Client: My target is a tail tubular protein, or possibly one domain of it: MASQVQIAKLALQHLGDRYDISDLSEATVEAEQVNLIFEDTRDWLLRQHPWNFAKKYATPAELTGSGTTAVPGNWERMYLYPPDALRMGGIINPLGDDQPAIKFEVARNASDERVILCSVEDAEIFYTARITDPTDFDPEFTMAFSYALASKMAMPLTGERSIAGDLMAEARNHINSAWETDSNEGVEESAPDADWIRARTGVVTNVNTFTATNT

My starting binder is a nanobody, numbered sequentially along its chain: QVQLQESGGGLVQAGGSLRLSCAASGRTDSIDLMGWFRQAPGKEREFVAAIGWLLGGTKYVDSVKGRFTISRDNSKNTVYLEMNSLKPEDTAVYYCGAMENRGWYYNRANAYHYWGQGTQVTVSS

Computed backbone of the complex, before any changes:
Amino acid sequence: MASQVQIAKLALQHLGDRYDISDLSEATVEAEQVNLIFEDTRDWLLRQHPWNFAKKYATPAELTGSGTTAVPGNWERMYLYPPDALRMGGIINPLGDDQPAIKFEVARNASDERVILCSVEDAEIFYTARITDPTDFDPEFTMAFSYALASKMAMPLTGERSIAGDLMAEARNHINSAWETDSNEGVEESAPDADWIRARTGVVTNVNTFTATNT
Amino acid sequence: QVQLQESGGGLVQAGGSLRLSCAASGRTDSIDLMGWFRQAPGKEREFVAAIGWLLGGTKYVDSVKGRFTISRDNSKNTVYLEMNSLKPEDTAVYYCGAMENRGWYYNRANAYHYWGQGTQVTVSS
Repeated sequence: MASQVQIAKLALQHLGDRYDISDLSEATVEAEQVNLIFEDTRDWLLRQHPWNFAKKYATPAELTGSGTTAVPGNWERMYLYPPDALRMGGIINPLGDDQPAIKFEVARNASDERVILCSVEDAEIFYTARITDPTDFDPEFTMAFSYALASKMAMPLTGERSIAGDLMAEARNHINSAWETDSNEGVEESAPDADWIRARTGVVTNVNTFTATNT
Repeated sequence: QVQLQESGGGLVQAGGSLRLSCAASGRTDSIDLMGWFRQAPGKEREFVAAIGWLLGGTKYVDSVKGRFTISRDNSKNTVYLEMNSLKPEDTAVYYCGAMENRGWYYNRANAYHYWGQGTQVTVSS
């Protein structure tokens, strides 16, 4: 579906009909500008929104009690920040998703490693992963990305800073459209299942039998 | 920390309109998402609407789509909920919430880090 050169062509097309490339290795100003900003713009855009195609779960390596580094302050445990993580989403509460959000901090330890500090044993996290293969991109991400690239190339290619603002606004429109049209299938209010189950069993369950979607 | 203050609640007849406001103060540069929740007596907080703080973008629970509009004014650090065509079922205390990192779980009350005191909305039949 998408390829790096196809995204680059679309970005240049947003600047005007006279901007194009055939190949990212060609010796043109257009190819040079795309190559300069492509990966940084991709990663920046991935960080701007919780994209479902970029959501990843992991059980990061625990560094607590690892030789050279004590766990700072009030925190009980230290985990390695995943190398492909662009932004933390959160830590899975082992007692259920109806529990308060787990507090954590992202920092660097004495060995200059990025770490996640928390108090949860065997922490499972979710985060925005760096996705580099264009065939894995959501279509709305591809459109937003093409506009974000065009915005960053507008000044060096056209000399018109006002065009950059308009193109970034288009990128935002695509991000917002993707979010507004997302299905809420994982988010269903099921008002009384917990009450019904509790009355029959005498045991309170975690709100609802299907309920990653409640609250 | 972040402090949130709701206003604009009140009594209105069915079919009427209200506009709620939520002013944020404190370390508002850490906020990524603002949302409205509501709670009727004896029930849990229910998601109503959310808006992206920096980028915009909106979400609504199905029961309010087309009737309620969430908006923001970044210059005033304020989020609004325009409520039109109000029904008795909309009667609740409305709470404003804020989340520091917009996550996938914008519609879960337990994902929000800060809350206001609430404002009562009562819709008479």

Where do they meet?

Consultant: The target site includes a helix carrying Asn176, Trp179 and Glu180, strands carrying Lys55, Arg87 and Phe126, and loops around Pro50 and Asp97. All structures and binding effects here are predictions from modelled interfaces, not measurements.

Client: Does p.Leu33Trp with p.Ala50Thr retain, exceed or fall short of the starting binding?

Consultant: It is predicted to fall short. Originally, Leu33 in CDR1 rests against target Trp179, which Ala50 in CDR2 grazes. The larger replacements may crowd that ring, but the variant has no reliable pose to inspect.

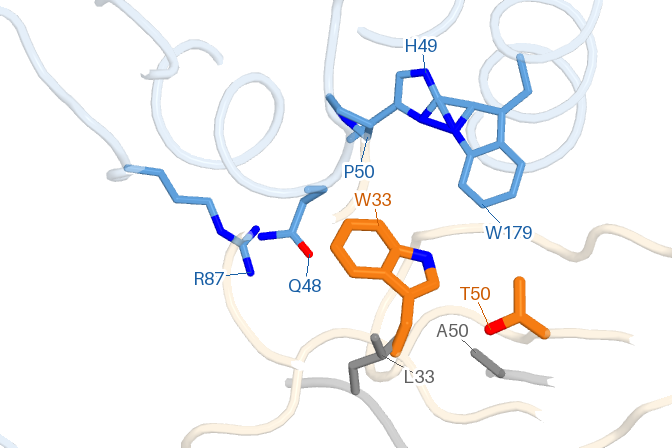
Edits p.Leu33Trp and p.Ala50Thr near target Trp179, with old side chains gray, new ones orange and target residues blue. Only one of the repeated predictions is pictured each time, with dashes for its possible hydrogen bonds; the text counts only contacts that most of the models share.

Client: How does p.Ala50Asp with p.Asn110Pro compare in affinity?

Consultant: It falls far below the start in the prediction, with no dependable pose. Asn110 in CDR3 normally hydrogen-bonds to the target backbone at Asp97, Gln99 and Ala101. Proline cannot donate such bonds, and aspartate would put charge near target Trp179. Either could be costly.

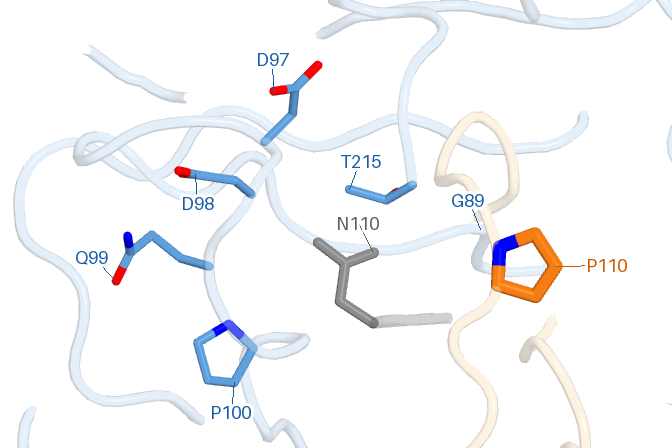
Edit p.Asn110Pro laid onto the earlier pose, near target Asp97, Gln99 and Pro100.

Client: Does p.Tyr106Asp reduce affinity?

Consultant: Yes, predicted affinity drops sharply. Tyr106 in CDR3 lies against target Trp179, and a short, charged aspartate probably replaces that aromatic surface poorly. The variant's placement is uncertain.

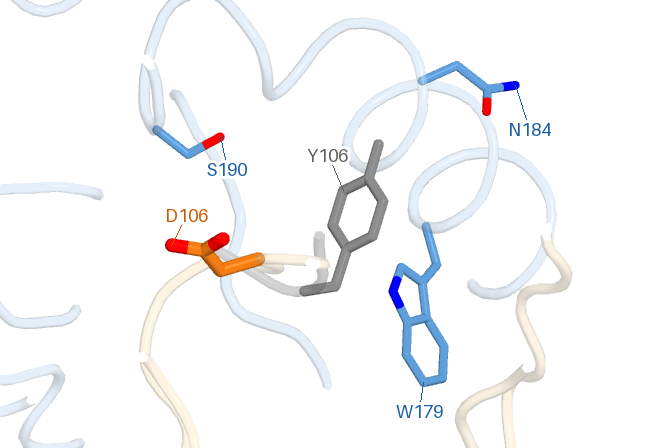
Edit p.Tyr106Asp near target Trp179 and Asn184.

Client: Would p.Trp104Ile with p.Tyr105Phe help or hurt?

Consultant: Hurt badly, the prediction says, and no convincing pose emerges. In CDR3, Trp104 nestles among target Pro50, Trp51, Lys55 and Phe126, while Tyr105 hydrogen-bonds to Lys55. The pair removes both a broad ring and a hydroxyl, so I cannot divide the blame.

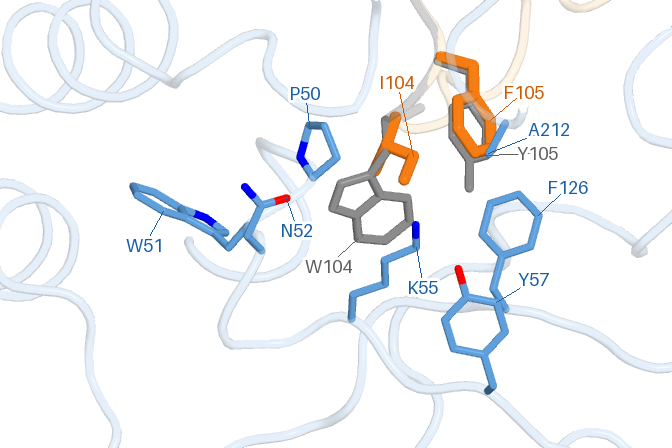
Edits p.Trp104Ile and p.Tyr105Phe laid onto the earlier pose, near target Pro50, Trp51, Lys55 and Phe126.

Client: How does binding shift, if at all, with p.Gly56Ala and p.Arg102Ser?

Consultant: Predicted binding hardly moves, although the pose does. In CDR2, Ala56 reaches target Gln48, Arg172 and Ile175, while neighbouring Leu55 loses its contacts with Arg172 and Asn176. In CDR3, serine gives up Arg102's packing against target Pro50 and Trp179. Gains and losses may cancel, and I keep the starting design.

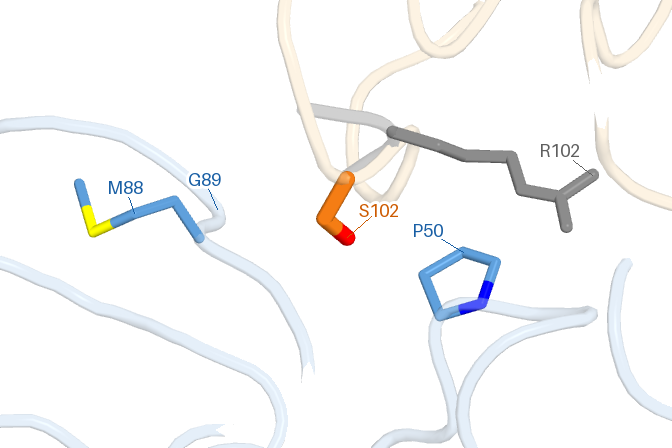
Edit p.Arg102Ser near target Pro50, Met88 and Gly89, with the old binder laid onto the new pose.

Client: How does p.Gly56Asn stack up against the start?

Consultant: Behind it in predicted binding, without a trustworthy pose. Binder Gly56 only brushes target Asn176 and Trp179. Alanine is tolerated in the previous pair, so asparagine's extra bulk or polarity may be the difficulty.

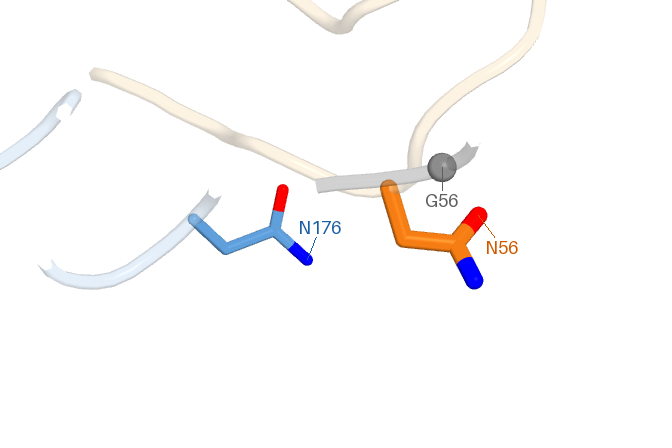
Edit p.Gly56Asn near target Asn176.

Client: Does p.Gly52Arg with p.Asn101Tyr retain, exceed or fall short of the starting binding?

Consultant: It is expected to retain it. Arg52 in CDR2 lies on target Trp179, which glycine scarcely reaches, and Tyr101 in CDR3 meets target Met88 and Phe104. However, the binder's Leu55 and Lys59 lose hydrogen bonds to the helix, perhaps offsetting this. Neither edit is adopted here.

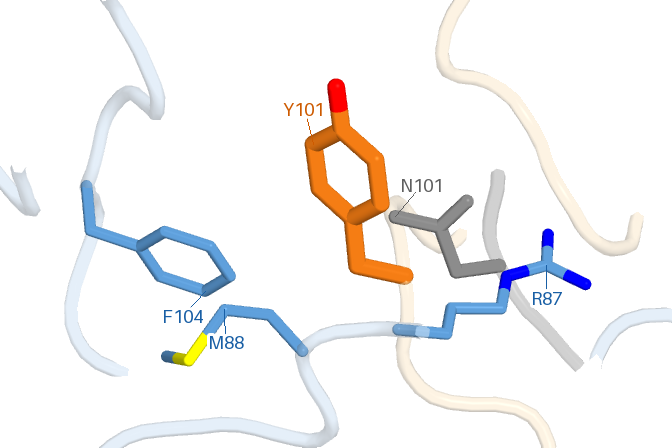
Edit p.Asn101Tyr near target Arg87, Met88 and Phe104.

Client: How does p.Gly52Arg with p.Ala111Tyr compare?

Consultant: It outperforms the start in the prediction, so both edits carry forward. Binder Arg52 again covers target Trp179, and now hydrogen-bonds to His49 and the Gln48 backbone. Tyr111 in CDR3 grazes target Phe126, where alanine has no steady contact. Arginine suits an aromatic ring with polar neighbours, but its two pairings fare differently, so it cannot take sole credit.

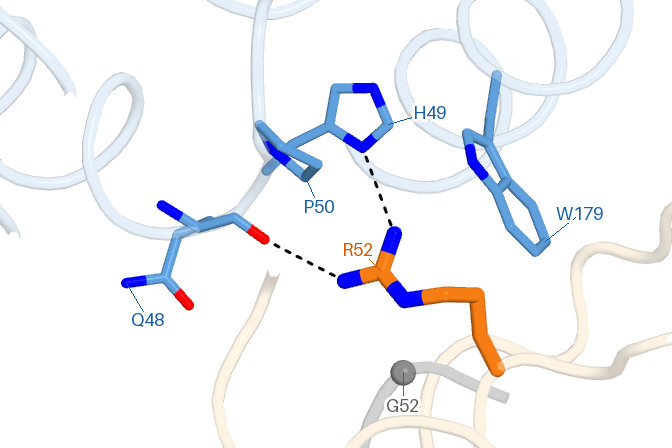
Edit p.Gly52Arg near target Gln48, His49 and Trp179.

Client: Does adding p.Thr58His and p.Gly103Thr reduce affinity?

Consultant: No, predicted affinity increases, making this the best design so far. In CDR2, His58 forms a backbone hydrogen bond to target Glu180, which threonine only skims in the preceding design. In CDR3, Thr103 extends glycine's light contact with target Pro50 to Gly89 and Phe126. Binder Lys59 and Trp104 also gain packing, so the benefit may come from better overall seating.

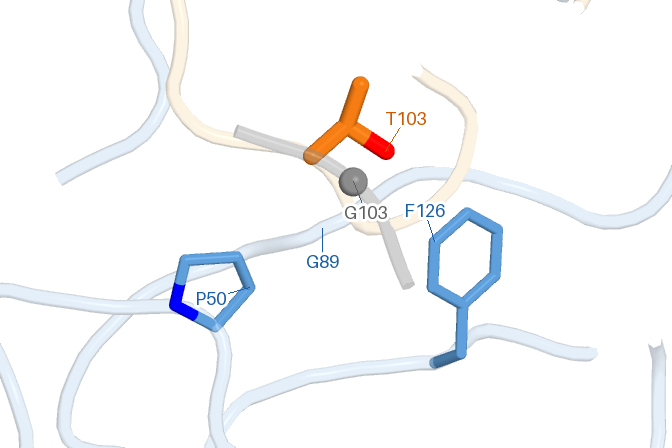
Edit p.Gly103Thr near target Pro50, Gly89 and Phe126.

Client: Would p.Arg102Leu help or hurt?

Consultant: Help greatly, by the prediction, and it carries forward. Binder Arg102 hydrogen-bonds to the target's Arg47 backbone but sits near the like charge of Arg87. Leucine keeps the Pro50 packing and the backbone hydrogen bond to Arg87, and adds packing against Trp179. I infer that it relieves repulsion while filling a nonpolar space.

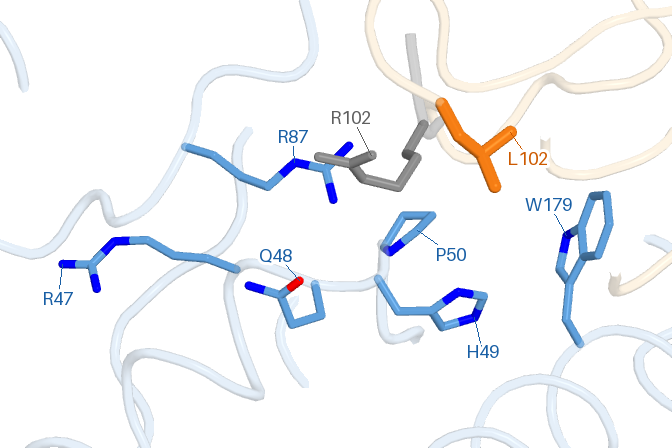
Edit p.Arg102Leu near target Arg47, Pro50, Arg87 and Trp179.

Client: How does binding shift with p.Gly57Asn and p.Tyr105Phe?

Consultant: Steeply downward in the model. Asn57 in CDR2 presses on target Asn176 and Trp179, which glycine only brushes, while binder Leu55 and His58 lose their hydrogen bonds to that helix. Binder Phe105 still meets target Phe126 but lacks the hydroxyl that bonds to Lys55. Crowding, the missing hydroxyl or both may be responsible.

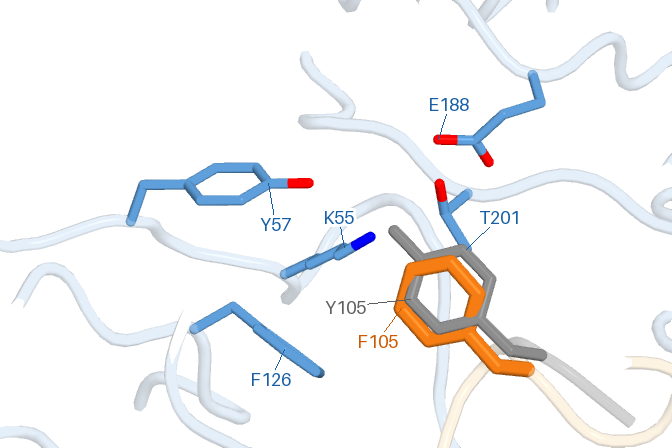
Edit p.Tyr105Phe near target Lys55 and Phe126.

Client: How does p.Trp104Val stack up against the best design so far?

Consultant: Far behind it, as predicted. Binder Trp104 fits among target Pro50, Trp51, Asn52, Lys55, Phe126 and Tyr127, with hydrogen bonds as well. Valine ends up by Asp182, Ser183 and Gly186 instead, and binder Leu55 and His58 lose their helix bonds. The large ring appears to anchor the pose.

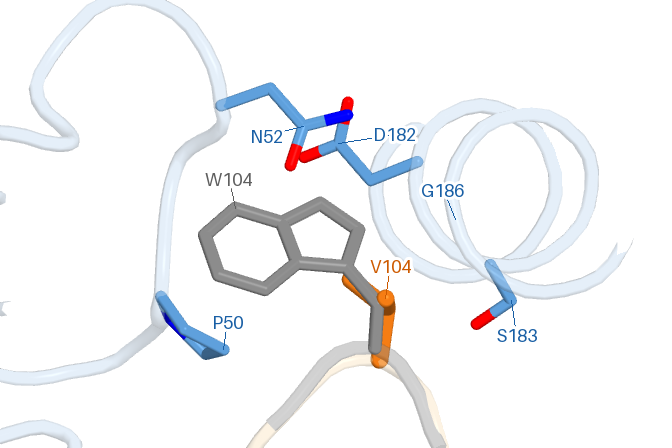
Edit p.Trp104Val near target Pro50, Asn52, Asp182 and Ser183, with the old binder laid onto the new pose.

Client: Does p.Lys59Val with p.Leu102His retain, exceed or fall short of the best design so far?

Consultant: Its predicted binding falls far short. In CDR2, valine still touches target Trp179 but cannot make Lys59's hydrogen bonds to the Trp179 and Asp182 backbone. Binder His102 meets target His49, Pro50 and Arg87 but loses leucine's Trp179 contact. Both losses could matter.

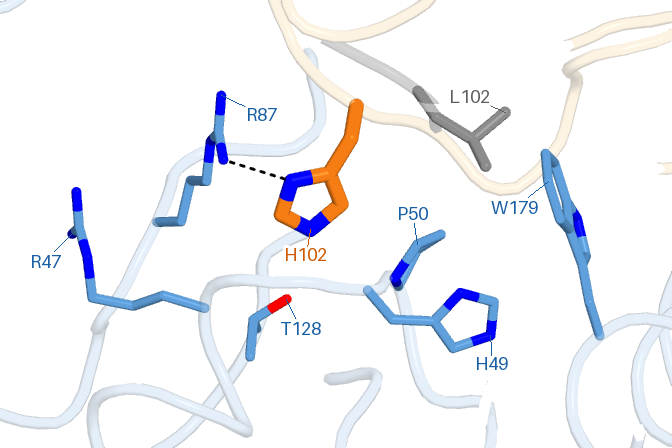
Edit p.Leu102His near target His49, Pro50, Arg87 and Trp179.

Client: How does p.Leu102Val with p.Tyr106Asp compare?

Consultant: It trails the best design so far in predicted affinity. The shorter binder Val102 keeps target Pro50 but misses Trp179. Binder Asp106 touches and hydrogen-bonds to Trp179, yet loses tyrosine's contact with Asn184. The new bond apparently fails to compensate.

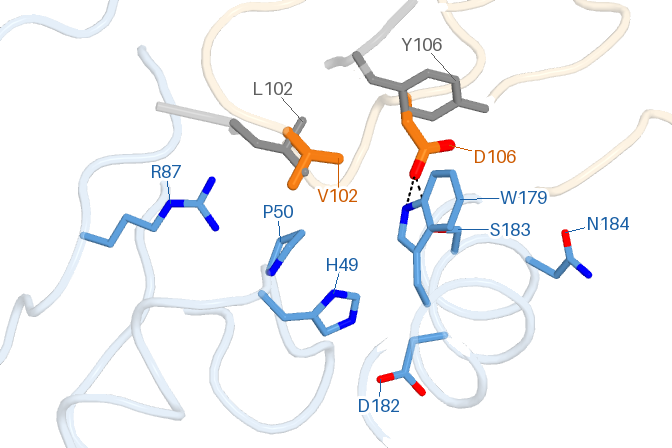
Edits p.Leu102Val and p.Tyr106Asp near target Pro50, Trp179 and Asn184.

Client: Does p.Lys59Tyr reduce affinity?

Consultant: Yes, computed affinity falls a long way. Tyrosine rests on target Ser183, abandoning lysine's bonds to the Trp179 and Asp182 backbone, and binder His58 loses Glu180. Lysine's flexible, positive side chain probably suits the exposed carbonyls at the helix end, as neither tyrosine nor valine does.

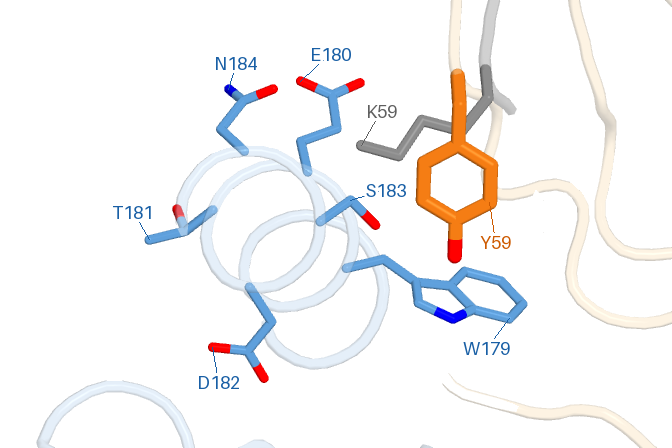
Edit p.Lys59Tyr near target Trp179, Glu180, Asp182 and Ser183.

Client: Would p.Gly57Asp with p.Asn101Ser help or hurt?

Consultant: It is predicted to hurt severely, leaving no credible pose. Binder Asn101 has only marginal contact with target Arg87. Replacing binder Gly57 could crowd the helix and put negative charge near target Glu180, but the contacts cannot settle the cause.

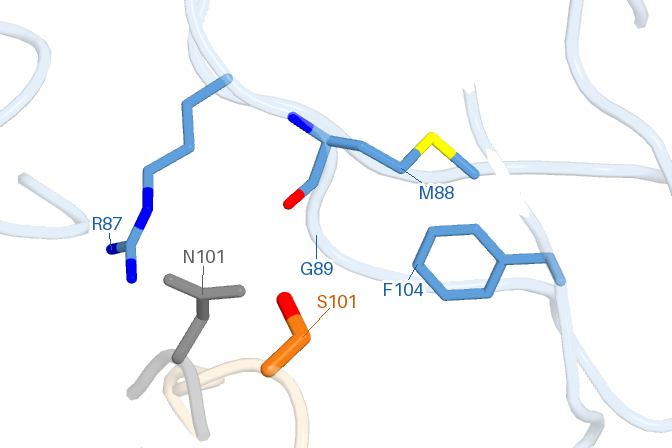
Edit p.Asn101Ser near target Arg87, Met88 and Gly89.

Client: How does binding shift with p.His58Lys and p.Leu102Glu?

Consultant: Downward, in the prediction. Binder Lys58 keeps the backbone bond to target Glu180 but loses histidine's packing there. Binder Glu102 keeps target Pro50 and the backbone bond to Arg87 but loses Trp179. Despite opposite charges nearby, neither forms a salt bridge, so packing may matter more here.

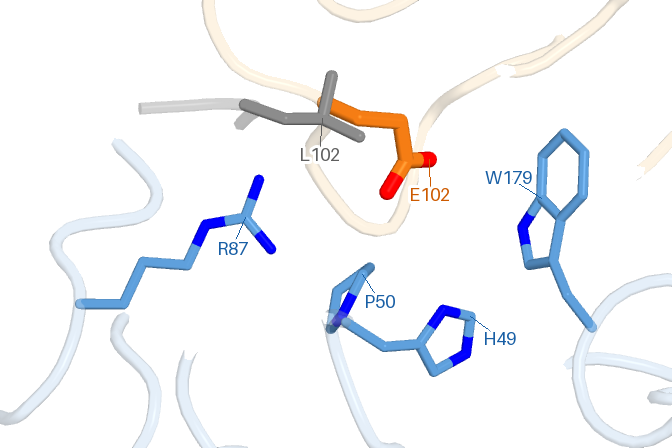
Edit p.Leu102Glu near target Pro50, Arg87 and Trp179.

Client: How does p.Leu102Met stack up against the best design so far?

Consultant: Roughly level in predicted binding, so leucine stays. Methionine preserves the packing on target Pro50 and Trp179 and the backbone bond to Arg87, suggesting that a nonpolar side chain of sufficient reach is what counts.

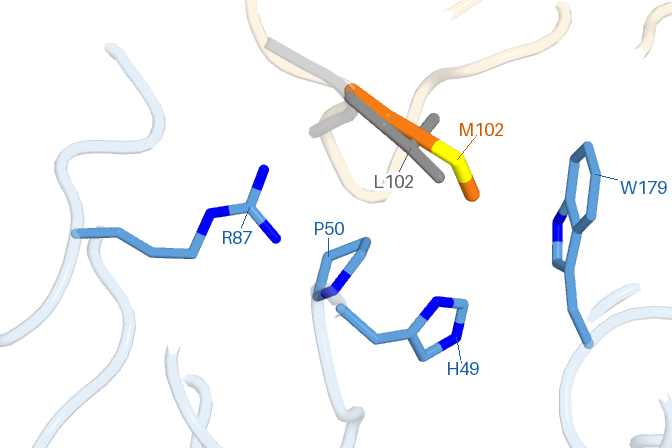
Edit p.Leu102Met near target Pro50, Arg87 and Trp179, with the old binder laid onto the new pose.

Client: Which design is best overall?

Consultant: The one with p.Gly52Arg, p.Thr58His, p.Arg102Leu, p.Gly103Thr and p.Ala111Tyr. Its modelled interface is confident, and its predicted binding is far better than the start's. Its sequence is: QVQLQESGGGLVQAGGSLRLSCAASGRTDSIDLMGWFRQAPGKEREFVAAIRWLLGGHKYVDSVKGRFTISRDNSKNTVYLEMNSLKPEDTAVYYCGAMENLTWYYNRANYYHYWGQGTQVTVSS

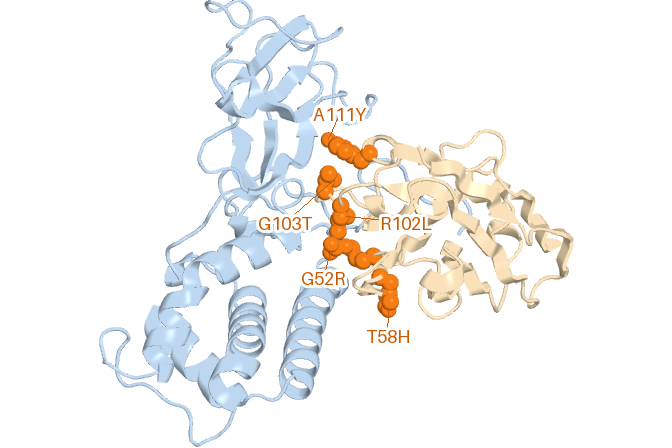
The final complex, with the target pale blue, the binder pale orange and side chains that differ from the start as orange spheres.

Client: What does this target want from a binder?

Consultant: The predictions favor surrounding target Trp179 with the binder's Leu33, Arg52, Lys59, Tyr106 and a leucine or methionine at 102. Single edits give the clearest support for tryptophan at 104 between target Pro50 and Phe126, lysine at 59 by the helix end, an aromatic ring at 106, and nonpolar reach at 102.

With less certainty, since the edits come paired, they favor binder Arg52, His58, Thr103 and Tyr111, and keeping the hydrogen bonds of Tyr105 to target Lys55 and Asn110 to the Asp97 loop. They argue against shrinking binder Trp104 or Tyr106, replacing Lys59 with valine or tyrosine, placing charge at 102, and putting larger polar side chains at 56 or 57 against the target helix.